# Editing a minibinder against a glyoxalase-family protein

The target was a glyoxalase/fosfomycin resistance/dioxygenase domain-containing protein from Pseudomonadota.

Target sequence: MTFGRGPRVVPALLARDLSETAAFYGRLGFSIEWPDGDRRPAHRLRVERDGIALFFFDEPIGTATDPALSGTIYAFPESVDALAEEWRDKVAFLWGPELMPYGLYEFGIADPNGYCLAFAERRSSL

Starting binder sequence: HLSLSELYERAADAAVEVAREARERGRTLTSIFFVEEDDDLYLFLAFYDGDGEKIPVEPVFRRR

The two are predicted to dock like this:
């Protein structure tokens, strides 16, 4: 299968505290953007790194009143081991890095809102 | 020619407005996400209005 450039889905998620969220992702090397124009206080935050982008808000766009997600957001960096080594002393891992029964080599983290993010790569041995 | 940040600002403003109008009509916004493709930003919204889920596709917010 040949991979080309494709669209990128950017989840829009409620954040409990945008400043705390920005500090967390900034510490992990994400670029930080505040798409609020000149408005203050800021109500919108976009973070991006290595092909993953997330949009956070603290204004009434969705129906949720408190951060909640029953699933895990998956990202696929070029090297899970390189990323894990970079983050080892910056964030606690919920699991891994380890090879999972479903064929992904991955580790997971939680952000300040309680969102779970997994950073995975497909292993060729599967 | 708009920056990606300016595109998000405009798209998020539109999402807030659509959400407000939906609430006024008794509709519930159930999903929101963006799609980035080349120089375009797409806003996707889904609503529940008692008859079933509707998913309007909002206008493209172009950089050009």
């Amino acid at each position: 299968m040949t991979f080309g450039r494709g669209p990128r889905v950017v989840p829009a998620l409620l954040a409990r505290d945008l400043s705390e969220t920005a500090a967390f992702y900034g510490r992990l090397g994400f670029s930080i953007e505040w798409p609020d124009g000149d408005r203050r206080p800021a109500h919108r935050l976009r973070v991006e790194r290595d092909g993953i982008a997330l949009f956070f808000f603290d204004e009434p766009i969705g129906t949720a009143t408190d951060p909640a997600l029953s699933g895990t957001i998956y990202a696929f960096p070029e090297s899970v081991d390189a990323l894990a080594e970079e983050w080892r002393d910056k964030v606690a891992f919920l699991w891994g890095p380890e090879l999972m029964p479903y064929g992904l080599y991955e580790f997971g983290i939680a952000d300040p809102n309680g969102y779970c993010l997994a950073f995975a790569e497909r292993r060729s041995s599967l | 020619h708009l920056s990606l940040s300016e595109l998000y600002e405009r798209a998020a403003d539109a999402a807030v407005e659509v959400a407000r109008e939906a609430r006024e009509r008794g509709r519930t916004l159930t999903s929101i996400f963006f799609v980035e493709e080349d120089d375009d930003l797409y806003l996707f919204l889904a609503f529940y209005d008692g008859d079933g889920e509707k998913i309007p596709v909002e206008p493209v917010f172009r950089r050009r």

Every structure and binding change described here came from computation, and none was checked by measurement.

Design 1. In the L4F, D13N variant, predicted binding was weaker than in the parent, here the starting binder. Both positions lay in the binder's first helix, where L4 had only grazed target R46, while D13 had formed salt bridges with target R39 and R44. The variant could not be placed reliably on the target. Losing a negative charge beside arginines may have hurt, although L4F could have contributed.

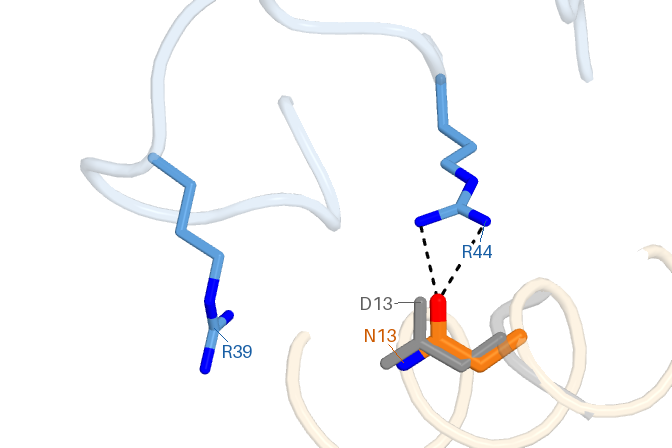
D13N beside target R39 and R44, with the old side chain gray, the new one orange and target residues blue. Dashes in these pictures mark polar contacts in a single prediction; the discussion ignores those that don't recur across predictions.

Design 2. The predicted effect of F34N with E36R was that binding became much weaker. In the binder's first strand, F34 had rested against target A12 and F55, and E36 had formed salt bridges with target R8 and R46. No trustworthy pose emerged. The edits plausibly removed a hydrophobic anchor and set a positive charge among arginines.

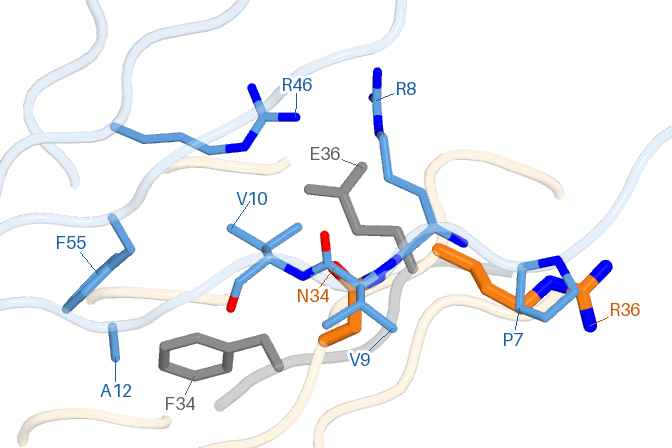
E36R and F34N laid onto the parent's pose, near target R8, V10, A12, R46 and F55.

Design 3. Following E9K and F33M, modelled binding was reduced. E9, in the first helix, had touched target P35 and D36, hydrogen-bonded to the backbone of G37 and paired with R39. Binder F33 had only skimmed the target strand from V9 to A12. The new pose was uncertain, but lysine may have been unwelcome so near target R39 and R44.

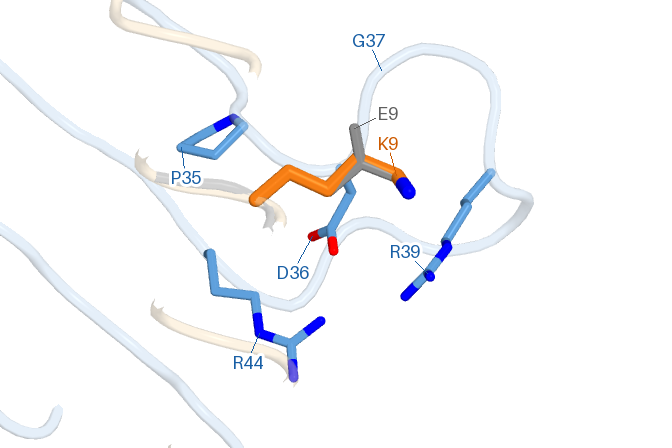
E9K near target P35, D36, G37, R39 and R44.

Design 4. My read on S5D with E9L was a probable loss in predicted affinity. Binder S5 had made only glancing contact with target E33, W34 and P35. Again the complex could not be modelled with confidence. Leucine could not make E9's side-chain hydrogen bonds, and the new aspartate may have been repelled by target E33.

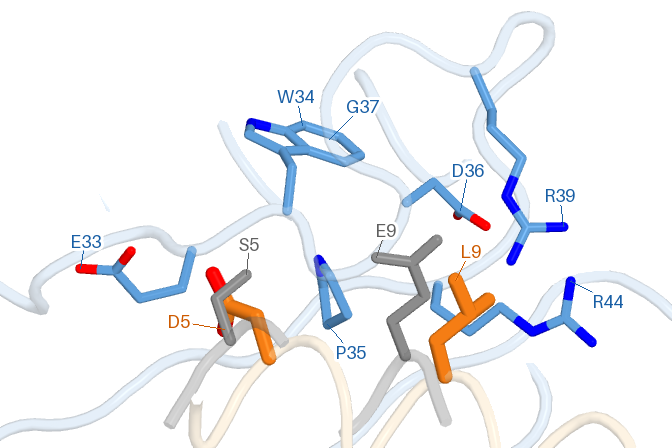
E9L and S5D near target E33, W34, P35, R39 and R44.

Design 5. With Y8F and F34V, the computed interaction was far weaker than the parent's. Binder Y8 had leaned from the first helix onto target P35, R46 and F55, the last of which F34 also touched. No dependable pose was found. One edit removed a hydroxyl and the other an entire ring, perhaps loosening the aromatic cluster around target F55.

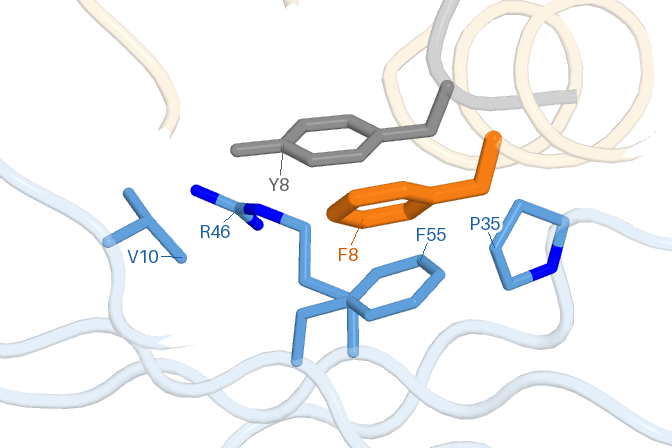
Y8F laid onto the parent's pose, near target V10, P35, R46 and F55.

Design 6. The expected effect of L29I with I32V was binding neither stronger nor weaker, so the parent stayed. In the binder's first strand, position 29 kept target G62 but lost I61, which binder A15 now touched. V32 retained contact with target A12 and I61 and added a backbone hydrogen bond to A12. These conservative swaps apparently preserved enough hydrophobic contact.

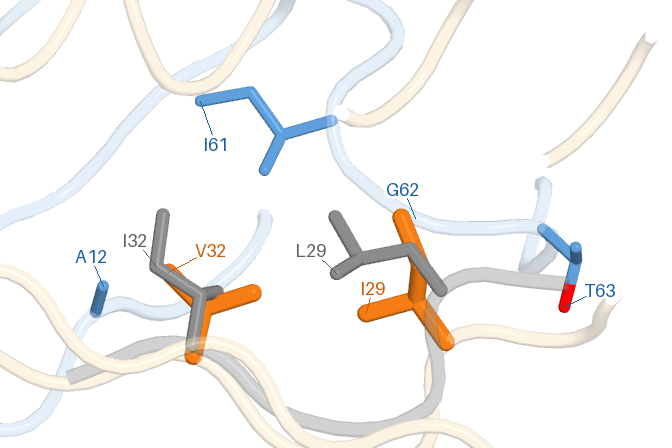
I32V and L29I beside target A12, I61, G62 and T63.

Design 7. Following E9N and P59R, predicted binding was enhanced, and this design became the parent. N9 gave up the glutamate's contacts with target D36, G37 and R39, but kept P35 and its backbone hydrogen bond to R44, and added a side-chain bond to R44. Binder A15 also reached target I61. A short, neutral amide may have suited this site of mixed charges. Position 59, in the binder's third strand, had no lasting target contact before or after, though an indirect contribution remained possible.

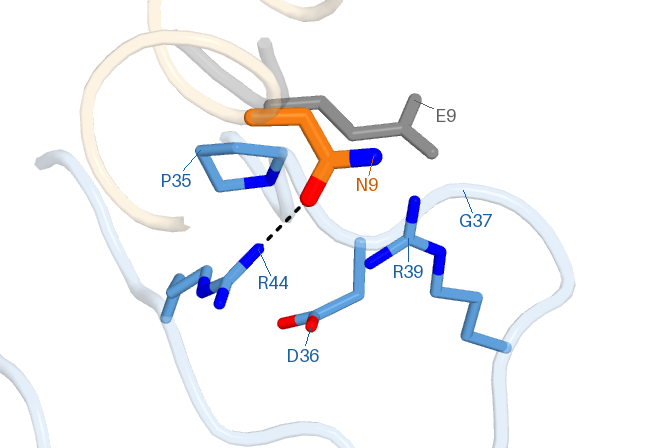
E9N among target P35, D36, G37, R39 and R44.

Design 8. For E36L with D38E, the prediction read as a large loss in affinity. In the new parent, E36 had lain against target F3 and V10 while pairing with R8 and R46, and the binder's loop residue D38 had merely brushed F3. The variant's placement was unreliable. Leucine offered hydrophobic surface but no charge for the arginines, a plausible reason for the drop.

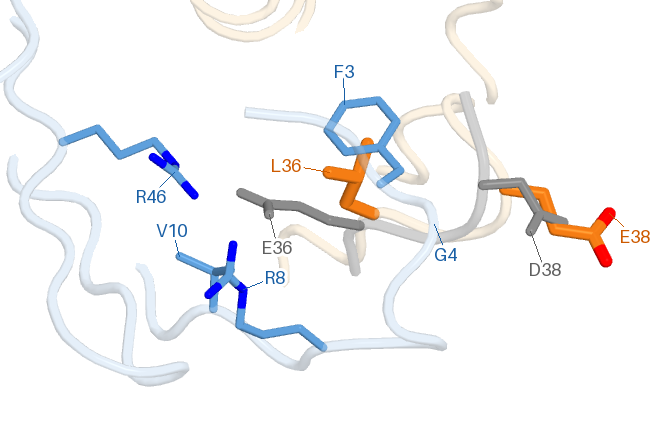
E36L and D38E laid onto the parent's pose, near target F3, R8, V10 and R46.

Design 9. In the A12F, F33W variant, modelled binding was much stronger than in the parent, and both edits were carried forward. Binder A12, in the first helix, had touched only target R44, whereas F12 also reached F55, F57, E59 and I61. W33 stayed as marginal to the interface as F33. Binder S5 and N9 gained contacts with the target's P35–D36 loop, while binder A15 lost target I61 and V16 lost E59. The contacts suggested that the phenyl ring filled a largely hydrophobic space, although neither edit was tested alone.

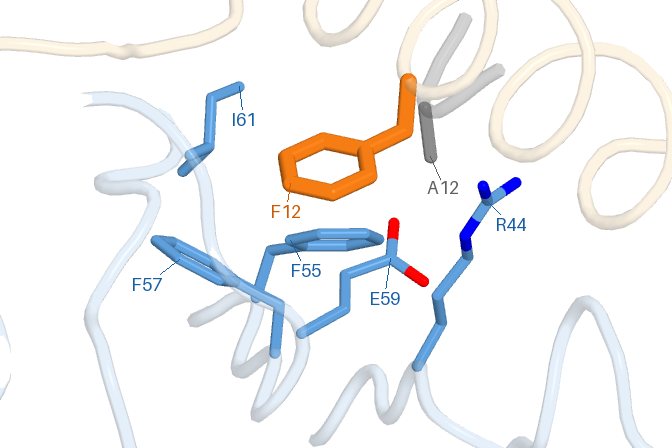
A12F beside target R44, F55, F57, E59 and I61.

Design 10. The likely result of L4Q with I32Y was much weaker predicted binding. Binder L4 had come to rest on target F3 and R46, and Q4 traded F3 for a hydrogen bond to E33. Y32 still touched target A12, F57 and I61 but lost the backbone hydrogen bond to A12. Binder N9 and F12 also lost target D36 and E59, respectively. The bulky ring may have pushed the paired strands apart.

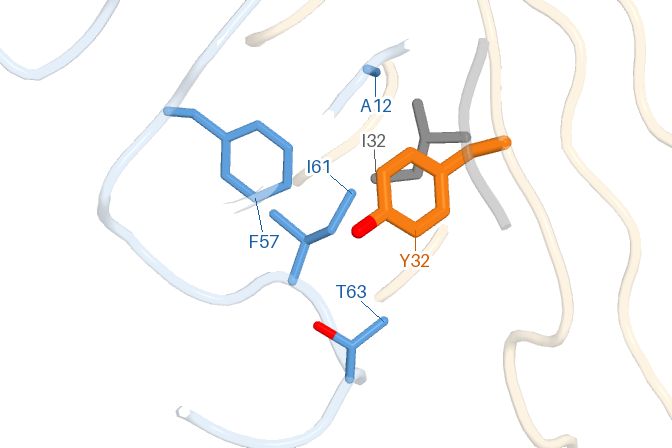
I32Y beside target A12, F57, I61 and T63.

Design 11. After I32F and E36Q, computed binding was reduced. Like tyrosine, F32 kept the side-chain contacts but lost the backbone bond to target A12, again suggesting crowding. Q36 held its backbone bond to target R8 but lost the salt bridges and the contacts with F3 and V10. A new contact between binder V35 and target P7 apparently did not compensate.

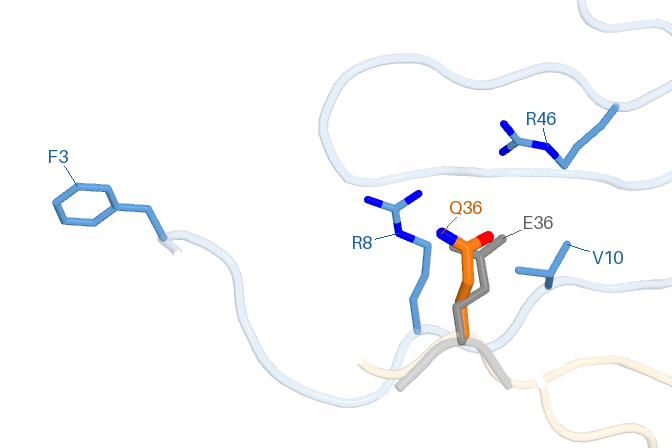
E36Q near target F3, R8, V10 and R46.

Design 12. My reading of N9E with V16K was a probable, large loss in predicted affinity. Restoring E9 recovered the salt bridge with target R39 but cost the contacts with P35 and D36 and the side-chain bond to R44. Further along the helix, K16 still touched target I61 and paired with E59, which binder F12 no longer reached. The new salt bridges seemed poor replacements for a close fit.

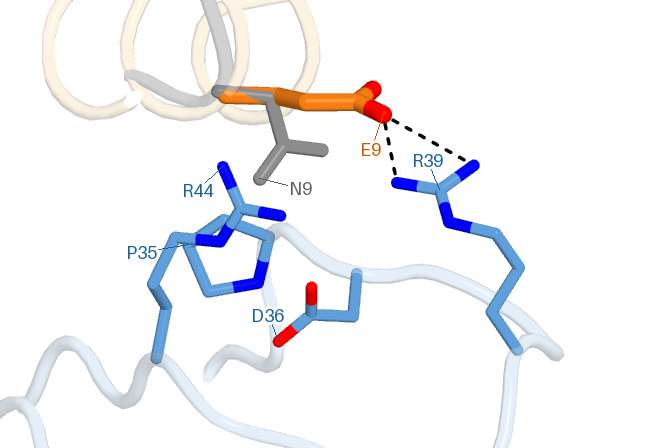
N9E near target P35, D36, R39 and R44.

Design 13. With E36K and D39E, predicted binding fell far below the parent's. K36 hydrogen-bonded to the target backbone at R5 and P7, but the salt bridges with R8 and R46 disappeared. In the binder's loop, E39 settled against target F3, which D39 had only grazed. Binder E37 picked up target R8, while S5 and N9 lost contacts with the P35–D36 loop. Charge reversal beside the arginines was a likely cause.

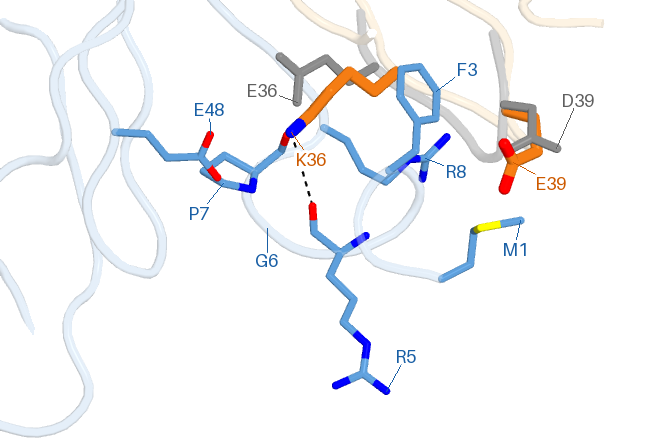
E36K and D39E near target F3, R5, P7 and R8.

Design 14. The effect of D13N with I32S was that predicted binding weakened. N13 replaced the salt bridge to target R44 with a neutral hydrogen bond. S32 kept the backbone pairing with target A12 and added a side-chain hydrogen bond there, but lost the hydrophobic contacts with A12, F57 and I61. Either the missing charge or the exposed nonpolar patch could have explained the decline.

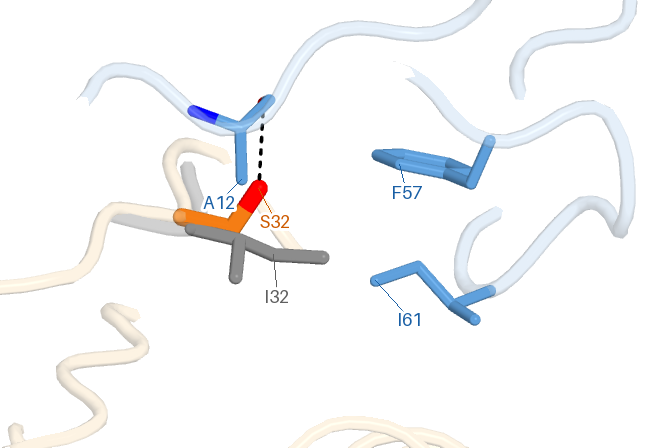
I32S near target A12, F57 and I61.

Design 15. Following D13G and E37L, modelled binding was sharply reduced. G13 hardly reached target R44, so the salt bridge was gone, and binder N9 lost target D36. At the end of the binder's strand, L37 kept E37's contact with target P7 and added G6. Glycine also tends to destabilize helices, which may have compounded the loss of charge.

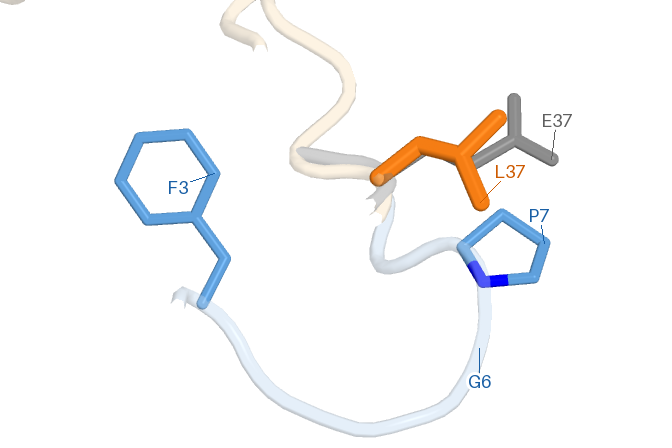
E37L beside target F3, G6 and P7.

Design 16. For Y8W with F12E, the prediction pointed to a large loss in affinity. Binder Y8 and F12 had both rested on target F55, with Y8 extending to P35 and R46, and F12 to F57 and I61. No reliable complex was obtained. Glutamate probably suited that hydrophobic surface poorly despite the nearby target R44, and tryptophan may have been too large.

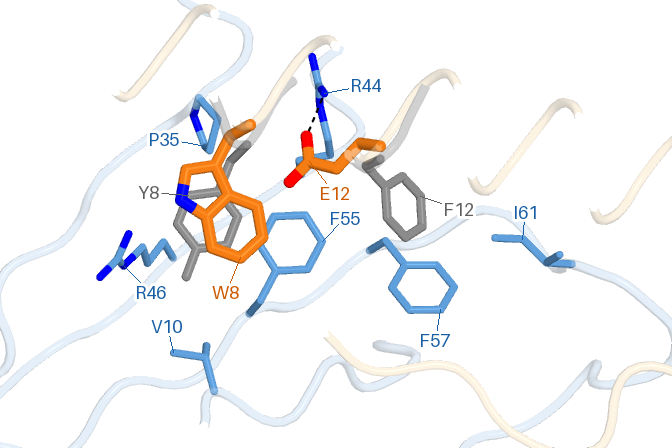
F12E and Y8W near target P35, R44, R46, F55, F57 and I61.

Design 17. In the I32A, E36D variant, computed binding was weaker than in the parent. A32 kept its backbone bond to target A12 but lost the side-chain contacts with A12, F57 and I61. D36 paired with target R5 and R8 but no longer reached R46, F3 or V10. Binder S5 and N9 also lost interactions with target P35. Both replacements seemed too short, even with the negative charge preserved.

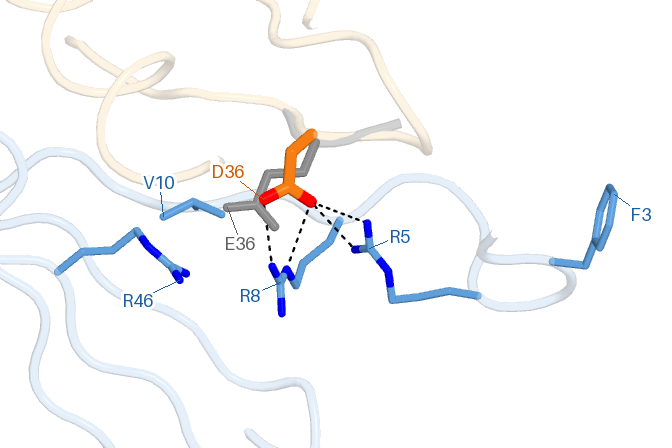
E36D near target F3, R5, R8, V10 and R46.

Design 18. The computed effect of S5G with F12V was that binding became much weaker. G5 only skimmed target P35, against which S5 had rested. V12 kept target R44 and F55 but fell short of F57, E59 and I61, and binder I32 lost its backbone bond to target A12. This fitted a need for a large hydrophobic residue at binder position 12, though glycine may also have loosened the helix.

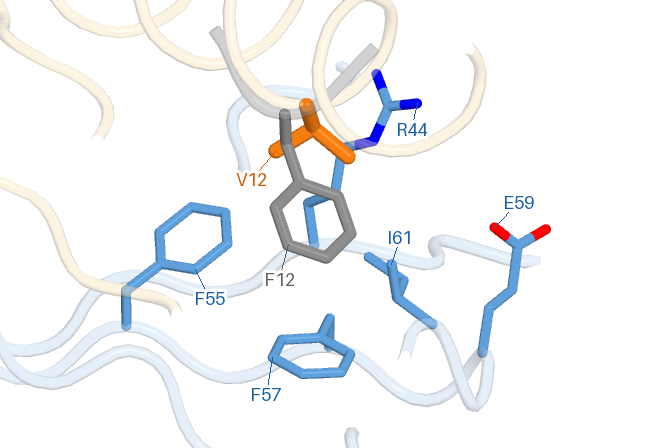
F12V near target R44, F55, F57, E59 and I61.

The best overall was design 9, carrying E9N, A12F, F33W and P59R. Its interface was modelled with confidence, and its predicted binding was far stronger than the starting binder's.

Final binder sequence: HLSLSELYNRAFDAAVEVAREARERGRTLTSIWFVEEDDDLYLFLAFYDGDGEKIPVERVFRRR

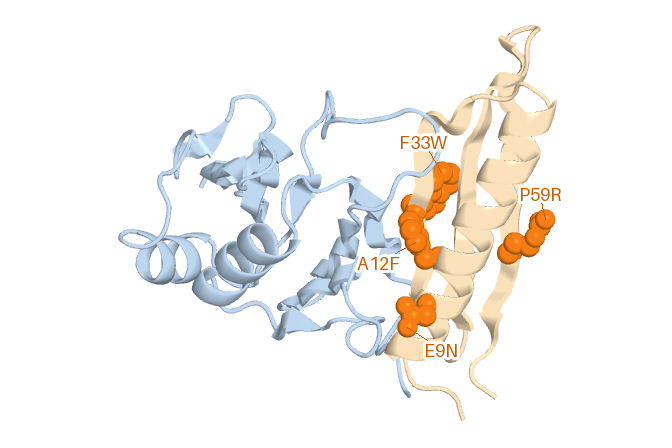
The whole final complex, with the target pale blue, the binder pale orange and the side chains that differ from the start as orange spheres.

Since edits came in pairs, individual preferences remained inferences. The predictions favored a binder strand whose positions 32, 34 and 36 paired with the target backbone at A12, V10 and R8. Position 32 suited a medium, branched hydrophobic residue (isoleucine, or valine in an earlier variant), position 34 phenylalanine, and position 36 glutamate, which had both the charge and the reach for target R8 and R46.

On the binder's helix, the predictions favored Y8 against target P35 and F55, a neutral N9 hydrogen-bonding to P35 and R44, a large F12 covering F55, F57 and I61, and an acidic D13 facing R44. They disfavored positive charge near the target's arginines, neutralizing binder positions 13 or 36, shrinking 12 or 34, aromatic, polar or very small residues at 32, and glycine in the helix.